# Designing a minibinder for a Zoogloea FeeM domain protein

The target is an N-acyl amino acid synthase FeeM catalytic core domain-containing protein from Zoogloea.

Target sequence: MRQLIERRYAWRGLPAHPESCSPANSITLAASCGEEVFGTATLGLDGPGGLHADQLYSHELALLRGPGVRLCEITRLALDTPHNTLEVLGSLFNLIYIHGRLIRGATDLVIEVHPRHVGFYRRMLGFVQLGEEKPCPRVGNAPAVLLHLDLSHVDRQIALLEVTPSCEARSLYTYFLSSDEQEDVLSACG

Starting binder sequence: MYDIYITLNFYKKNGKPVLTLKLRIEIENEEDLKEALKDTKIFKEVIKRQFEKRGYIFFYELER

Backbone model:
Amino acid sequence: MRQLIERRYAWRGLPAHPESCSPANSITLAASCGEEVFGTATLGLDGPGGLHADQLYSHELALLRGPGVRLCEITRLALDTPHNTLEVLGSLFNLIYIHGRLIRGATDLVIEVHPRHVGFYRRMLGFVQLGEEKPCPRVGNAPAVLLHLDLSHVDRQIALLEVTPSCEARSLYTYFLSSDEQEDVLSACG
Amino acid sequence: MYDIYITLNFYKKNGKPVLTLKLRIEIENEEDLKEALKDTKIFKEVIKRQFEKRGYIFFYELER
Repeated sequence: MRQLIERRYAWRGLPAHPESCSPANSITLAASCGEEVFGTATLGLDGPGGLHADQLYSHELALLRGPGVRLCEITRLALDTPHNTLEVLGSLFNLIYIHGRLIRGATDLVIEVHPRHVGFYRRMLGFVQLGEEKPCPRVGNAPAVLLHLDLSHVDRQIALLEVTPSCEARSLYTYFLSSDEQEDVLSACG
Repeated sequence: MYDIYITLNFYKKNGKPVLTLKLRIEIENEEDLKEALKDTKIFKEVIKRQFEKRGYIFFYELER
């Protein structure tokens, strides 16, 4: 019994999901080195049931929703940022972009994060705070803020790195495949 | 509900530890299964290309 439970906990960076809030596939990614899990994220698409973020931020999300807007959200986001995690974190966000933006047509991405992480997401990906600090019941009333990323910003960052690779911007976008490489994969696997 | 688990293992020739990446794709219903399998092909190829560019060598994958 205990050994079976311990084997299942090889995915402990992937907490048991709450119910899906969308009929589309959800993607949960976990990264480890040896036994140490250091990054997880789950992508969910907006739909008739809404987003998890609507619990605290329905007003802010209502202002974003409109003609041509297709939201997605990241949940179950857990980051332990030891030295070598940036490669994997960049890979995780590239997959989120490919699935959410390129395959599913999302326009805007939101995440709820602990306020201590706001600076990281702003600097590394260009997130902007949209919602004020509130206690989040889903994580034991720990404080959360709502961050927003326009996915056209991601399009522009990828394009910028293709024409200016020596740019000194230090971001997770440096780990993304180029636009051509991403299109090649989509075509070859399509 | 269906789950697809993909495990990708990598190592570097210079003796760096094996890097393991695990993907879990959750599928609500059987009608989405074909699309999810297509997504797994895309994700595997993306990760392989990203890490091979950084000197990792693809070791093998497990699917459960």

Every structure and binding outcome described here comes from computational prediction, not measurement.

## Trial 1: Glu26 to Thr

What does threonine do in the binder's second strand? The design is predicted to bind better than the start and becomes the baseline. Position 26 loses a side-chain hydrogen bond to target Ser26 but keeps their backbone pairing and adds one with target Asn25. Threonine's preference for strands may help.

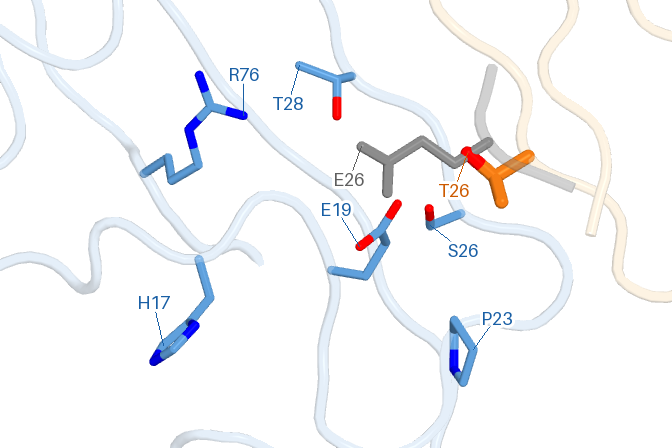
Glu26 to Thr, with the old side chain gray, the new orange, and target residues including Ser26 and Thr28 blue. Here and below, any dashes link polar atoms that lie close in one sampled model; some don't hold up in repeat predictions, and the text doesn't count them.

## Trial 2: Thr26 to Val, Gln50 to His

How does valine there fare alongside histidine in the binder's helix? Predicted binding is better, and both substitutions join the baseline. Val26 keeps the backbone pairing with target Ser26. His50 preserves hydrogen bonds to target Ser91 and Asn94 while settling against Asn94 and Leu95. Its ring may combine polar bonding with snugger packing, though either substitution could be responsible.

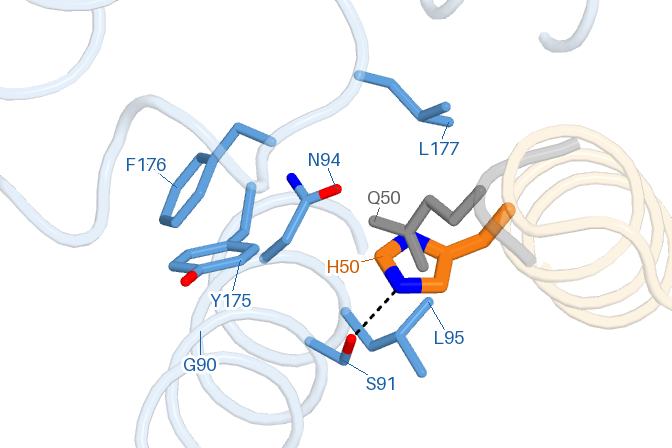
Gln50 to His, with target Ser91, Asn94 and Leu95.

## Trial 3: Leu19 to Arg, Glu28 to Ile, Arg49 to Tyr

What if the binder's second strand, following loop and helix change together? This design is predicted to bind far worse. It cannot be placed reliably on the target, so its contacts are unknown. Binder Leu19 previously lay against target Phe38, where a charge may be unwelcome, but the other substitutions could also matter.

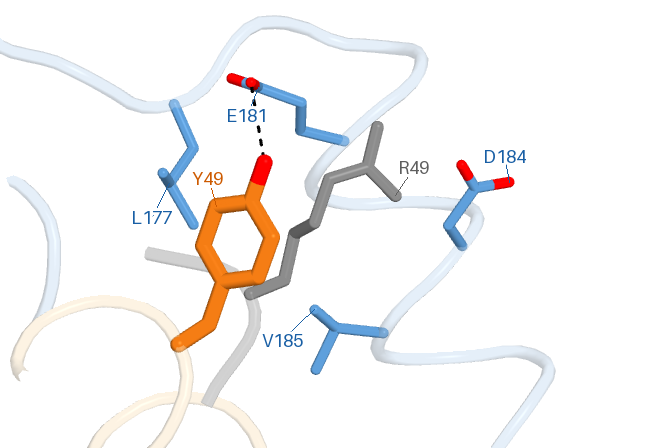
Arg49 to Tyr, with target Leu177, Glu181, Asp184 and Val185.

## Trial 4: Leu21 to Phe, Phe43 to Tyr

What comes of adding a ring to the strand and a hydroxyl to the helix? Predicted binding is worse. Binder Phe21 still meets target Ala31. Tyr43 gains a hydrogen bond to target His99 but leaves Leu29, and binder Asp39 loses its salt bridge to target Arg104. The hydroxyl may suit this largely nonpolar patch poorly.

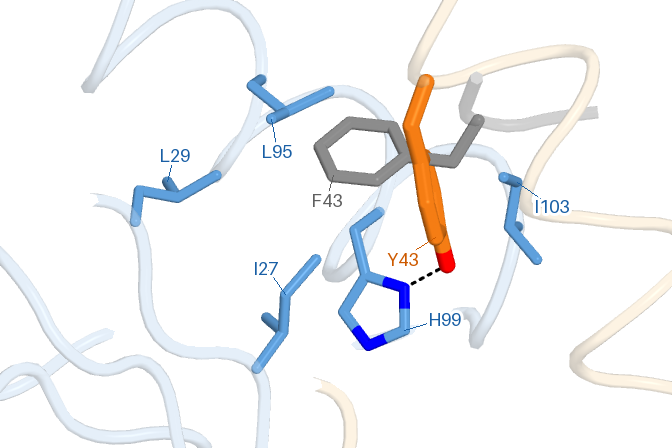
Phe43 to Tyr, with target Leu29, Leu95 and His99.

## Trial 5: Val26 to Glu, Ile42 to Phe, Ile47 to Phe

How does restoring the strand's glutamate combine with enlarging two helix residues? The result is predicted to bind much worse. Glu26 regains its side-chain bond to target Ser26, Phe42 adds target Val185 and Leu186, and Phe47 adds target Leu29, Ser91 and Leu92. However, the binder shifts, and its Phe43 leaves target Leu29. The rings may be too bulky together.

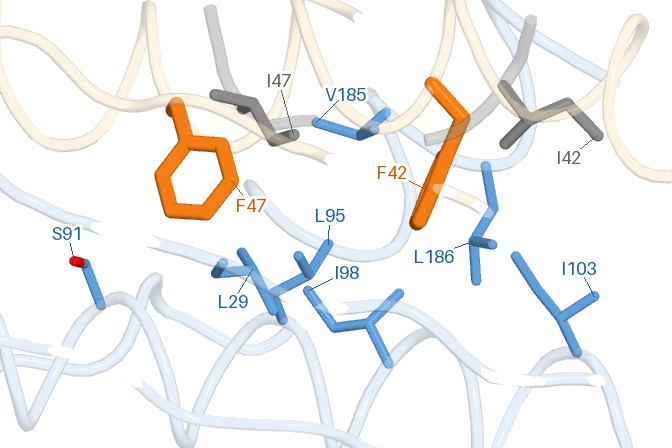
Ile42 to Phe and Ile47 to Phe, with target Leu29, Leu95 and Val185.

## Trial 6: Asp39 to Tyr

Can an aromatic ring replace this acid in the helix? Binding is predicted to be far worse. Tyr39 hydrogen-bonds to target His99 but gives up the salt bridge to Arg104. The binder moves, breaking the backbone pairing of its Val26 with target Ser26. This lone substitution suggests that negative charge, small size or both matter here.

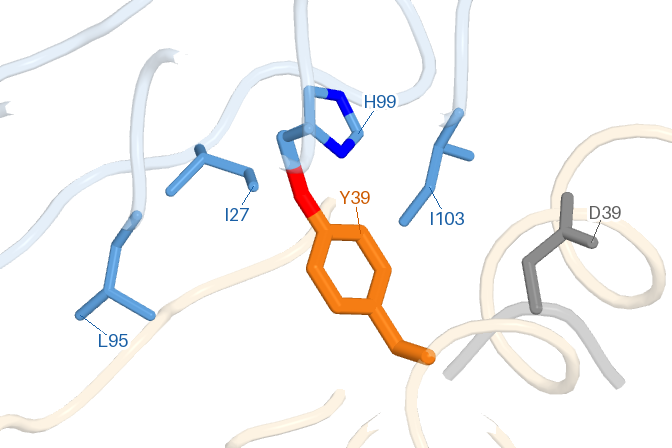
Asp39 to Tyr, with the old binder overlaid on the new pose, near target His99 and Ile103.

## Trial 7: Glu28 to Met, Phe43 to Ala

What if the loop loses a charge and the helix a ring? The pair is predicted to bind worse. Met28 retains the backbone hydrogen bond to target Asn25. Phe43 spanned target Ile27, Leu29, Leu95, His99 and Ile103, whereas alanine reaches only Leu95, probably leaving the patch underfilled.

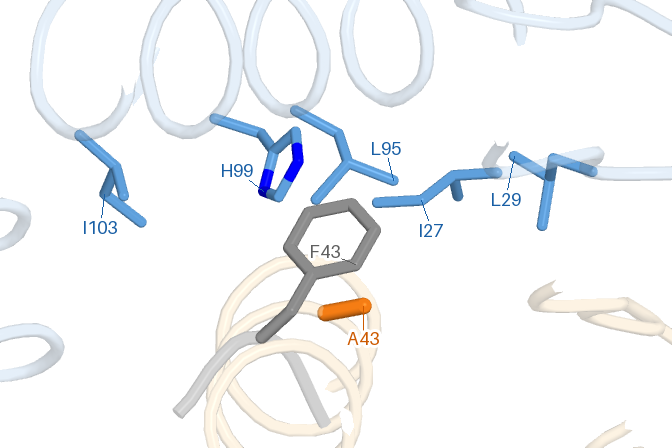
Phe43 to Ala, with target Ile27, Leu29 and Leu95.

## Trial 8: Asp39 to Asn, Phe43 to Thr, Val46 to Ile

How does the helix take substitutions on successive turns? Predicted binding is much worse. Neutral Asn39 lacks the salt bridge to target Arg104. Thr43 hydrogen-bonds to target His99 but loses most of the ring's packing. Ile46 additionally reaches target Leu177, apparently too little to compensate.

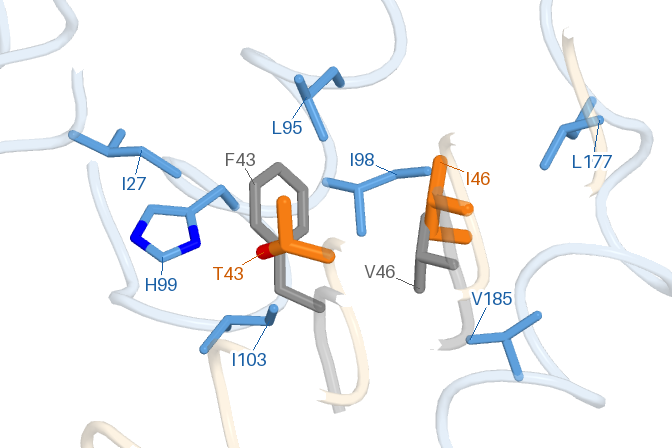
Val46 to Ile and Phe43 to Thr, with target Leu95, His99 and Leu177.

## Trial 9: Ile27 to Met, Glu28 to Phe, Lys53 to Ile

What do these nonpolar replacements in the strand, loop and helix do? They are predicted to make binding worse. Met27 rests against target Asn25, but Phe28 finds no lasting contact. Ile53 still touches target Leu177 and Glu181, without lysine's salt bridge to the latter. The lost polar bonds may explain the decline.

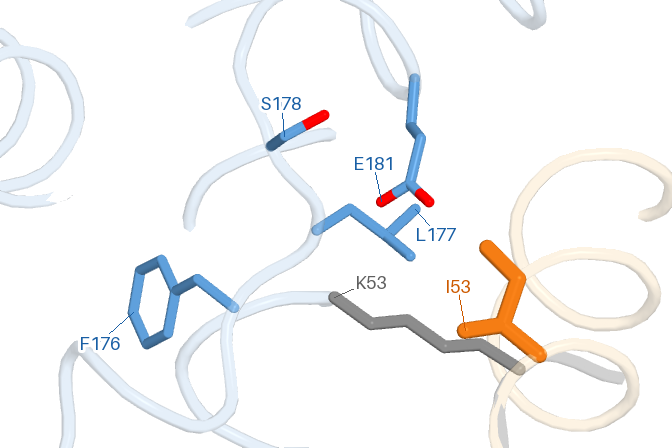
Lys53 to Ile, with target Leu177 and Glu181.

## Trial 10: Leu23 to Ala, Lys53 to Asp

What follows from trimming a strand residue and reversing a helix charge? The binder is predicted to bind far worse. Ala23 only grazes target Leu29, against which leucine was seated. Asp53 makes no stable contact, plausibly because target Glu181 repels it. Binder Asp39 also loses its salt bridge.

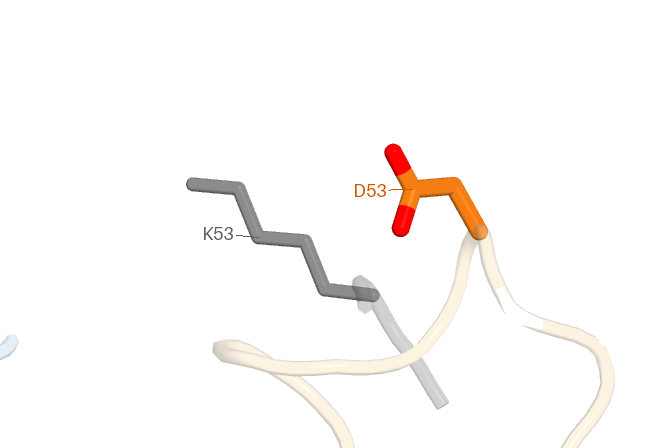
Lys53 to Asp, with the old binder overlaid on the new pose and no target residue close enough to draw.

## Trial 11: Phe43 to His, Glu45 to Pro

How does the helix respond to histidine and proline? Predicted binding is far worse. No dependable arrangement of the complex emerges, so new contacts cannot explain the result. Proline may disrupt the helix, and histidine is more polar than the phenylalanine that covered target Leu29 and Leu95.

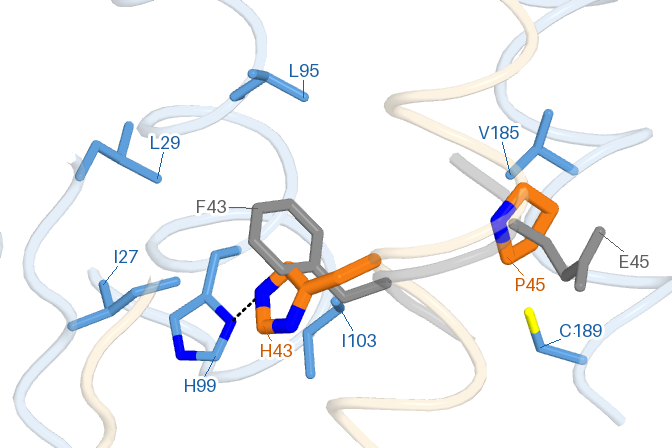
Phe43 to His and Glu45 to Pro, with target Leu29, Leu95 and Cys189.

## Trial 12: Ile42 to Arg

What does a positive charge do at this helix position? The design is predicted to bind about as well, and the baseline keeps isoleucine. Arg42 stays against target Cys189 and trades Ile103 for Leu186. Its long carbon stem may stand in for isoleucine.

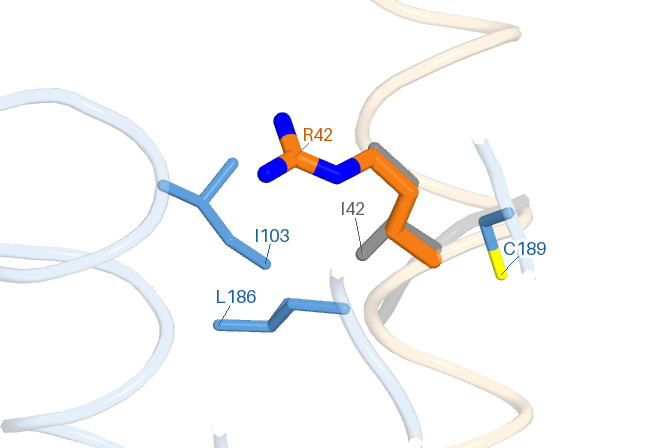
Ile42 to Arg, with target Ile103, Leu186 and Cys189.

## Trial 13: Leu21 to Ile, Arg24 to Gln, Ile47 to Met

How do two strand substitutions fare with methionine in the helix? The combination is predicted to bind better and becomes the baseline. Ile21 keeps the contact with target Ala31, and Gln24 the backbone pairing with target Thr28. Met47 extends beyond target Leu95 to Ser91 and Leu92. The binder shifts, bringing its Leu19 onto target Val88 and its Phe43 off target Ile27. Flexible methionine may fit where rigid phenylalanine did not, although neither is tested alone.

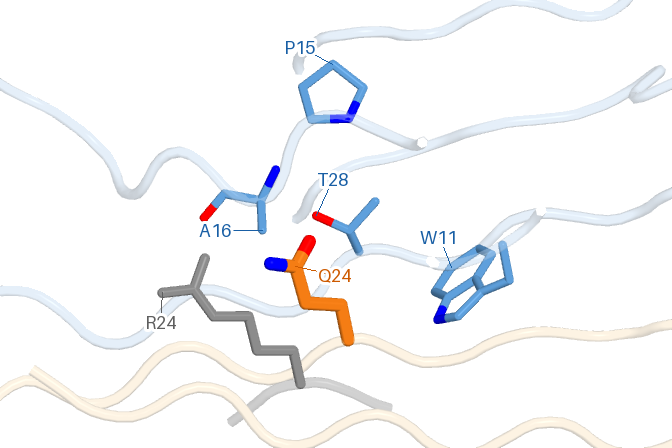
Arg24 to Gln, with target Trp11 and Thr28.

## Trial 14: Leu23 to Ala

What does this strand substitution do by itself? Predicted binding is worse. Ala23 again only brushes target Leu29, the binder shifts, and its Met47 loses target Leu92. Leucine's bulk probably helps seat the strand.

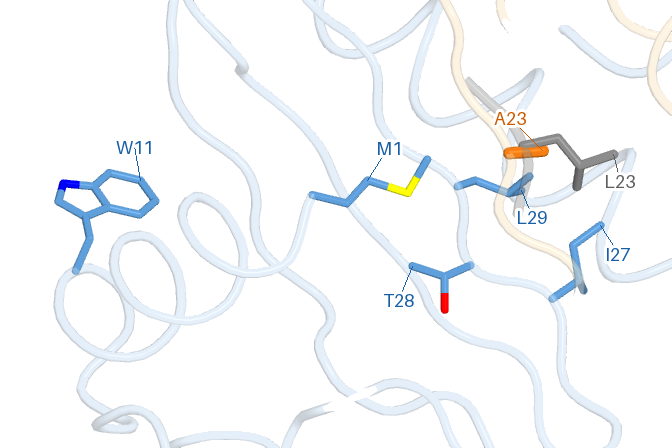
Leu23 to Ala, with target Thr28 and Leu29.

## Trial 15: Leu19 to Asn, Lys22 to Glu, Ile27 to Asp

What if the second strand becomes more polar and acidic? The design is predicted to bind much worse. Glu22 gains salt bridges to target Arg8 and Arg12, while Asp27, like isoleucine, hardly meets the target. Asn19 loses leucine's close fit against target Phe38 and Val88, and the binder shifts, taking its Phe51 off Val88. The lost packing may outweigh the new charge pairs.

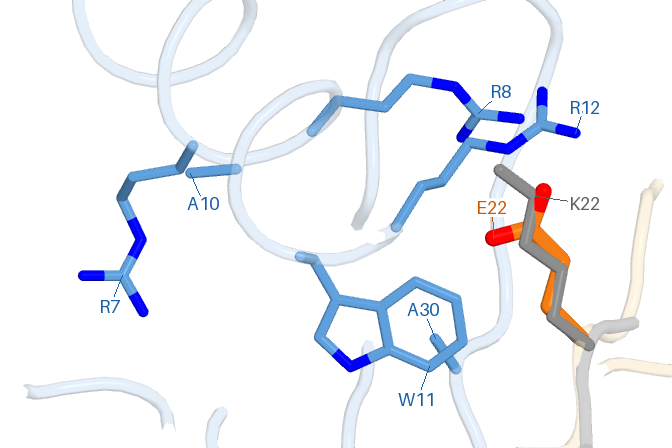
Lys22 to Glu, with target Arg8, Trp11 and Arg12.

## The final design

The best design comes from trial 13 and is predicted to bind far better than the start. It carries Leu21 to Ile, Arg24 to Gln, Glu26 to Val, Ile47 to Met and Gln50 to His.

Final binder sequence: MYDIYITLNFYKKNGKPVLTIKLQIVIENEEDLKEALKDTKIFKEVMKRHFEKRGYIFFYELER

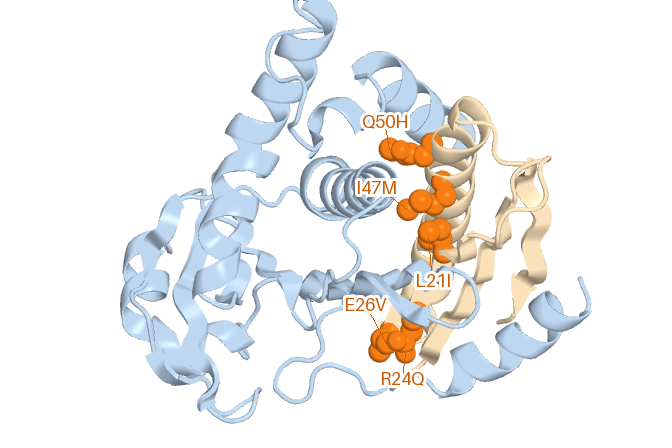
The final complex, with the target pale blue, the binder pale orange and side chains differing from the start as orange spheres.

## What this target wants from a binder

The predictions favor a strand whose backbone pairs with target Ser26, Thr28, Ala30 and Ser32. Along it, they prefer threonine or valine to glutamate at binder position 26, and leucines at 19 and 23 to cover target Phe38, Val88 and Leu29.

On the binder's helix, they favor Phe43 against target Leu29 and Leu95, flexible nonpolar Met47 by target Leu92, and His50 hydrogen-bonded to target Asn94. Binder Asp39 and Lys53 flank this patch with salt bridges to target Arg104 and Glu181. Position 42 accepts isoleucine or arginine. Only positions 23, 26, 39 and 42 are tested alone, so the other preferences are less certain.

The predictions argue against shrinking the nonpolar anchors at 19, 23 and 43 or making them polar, removing the flanking charges, and putting proline or several extra bulky rings in the helix.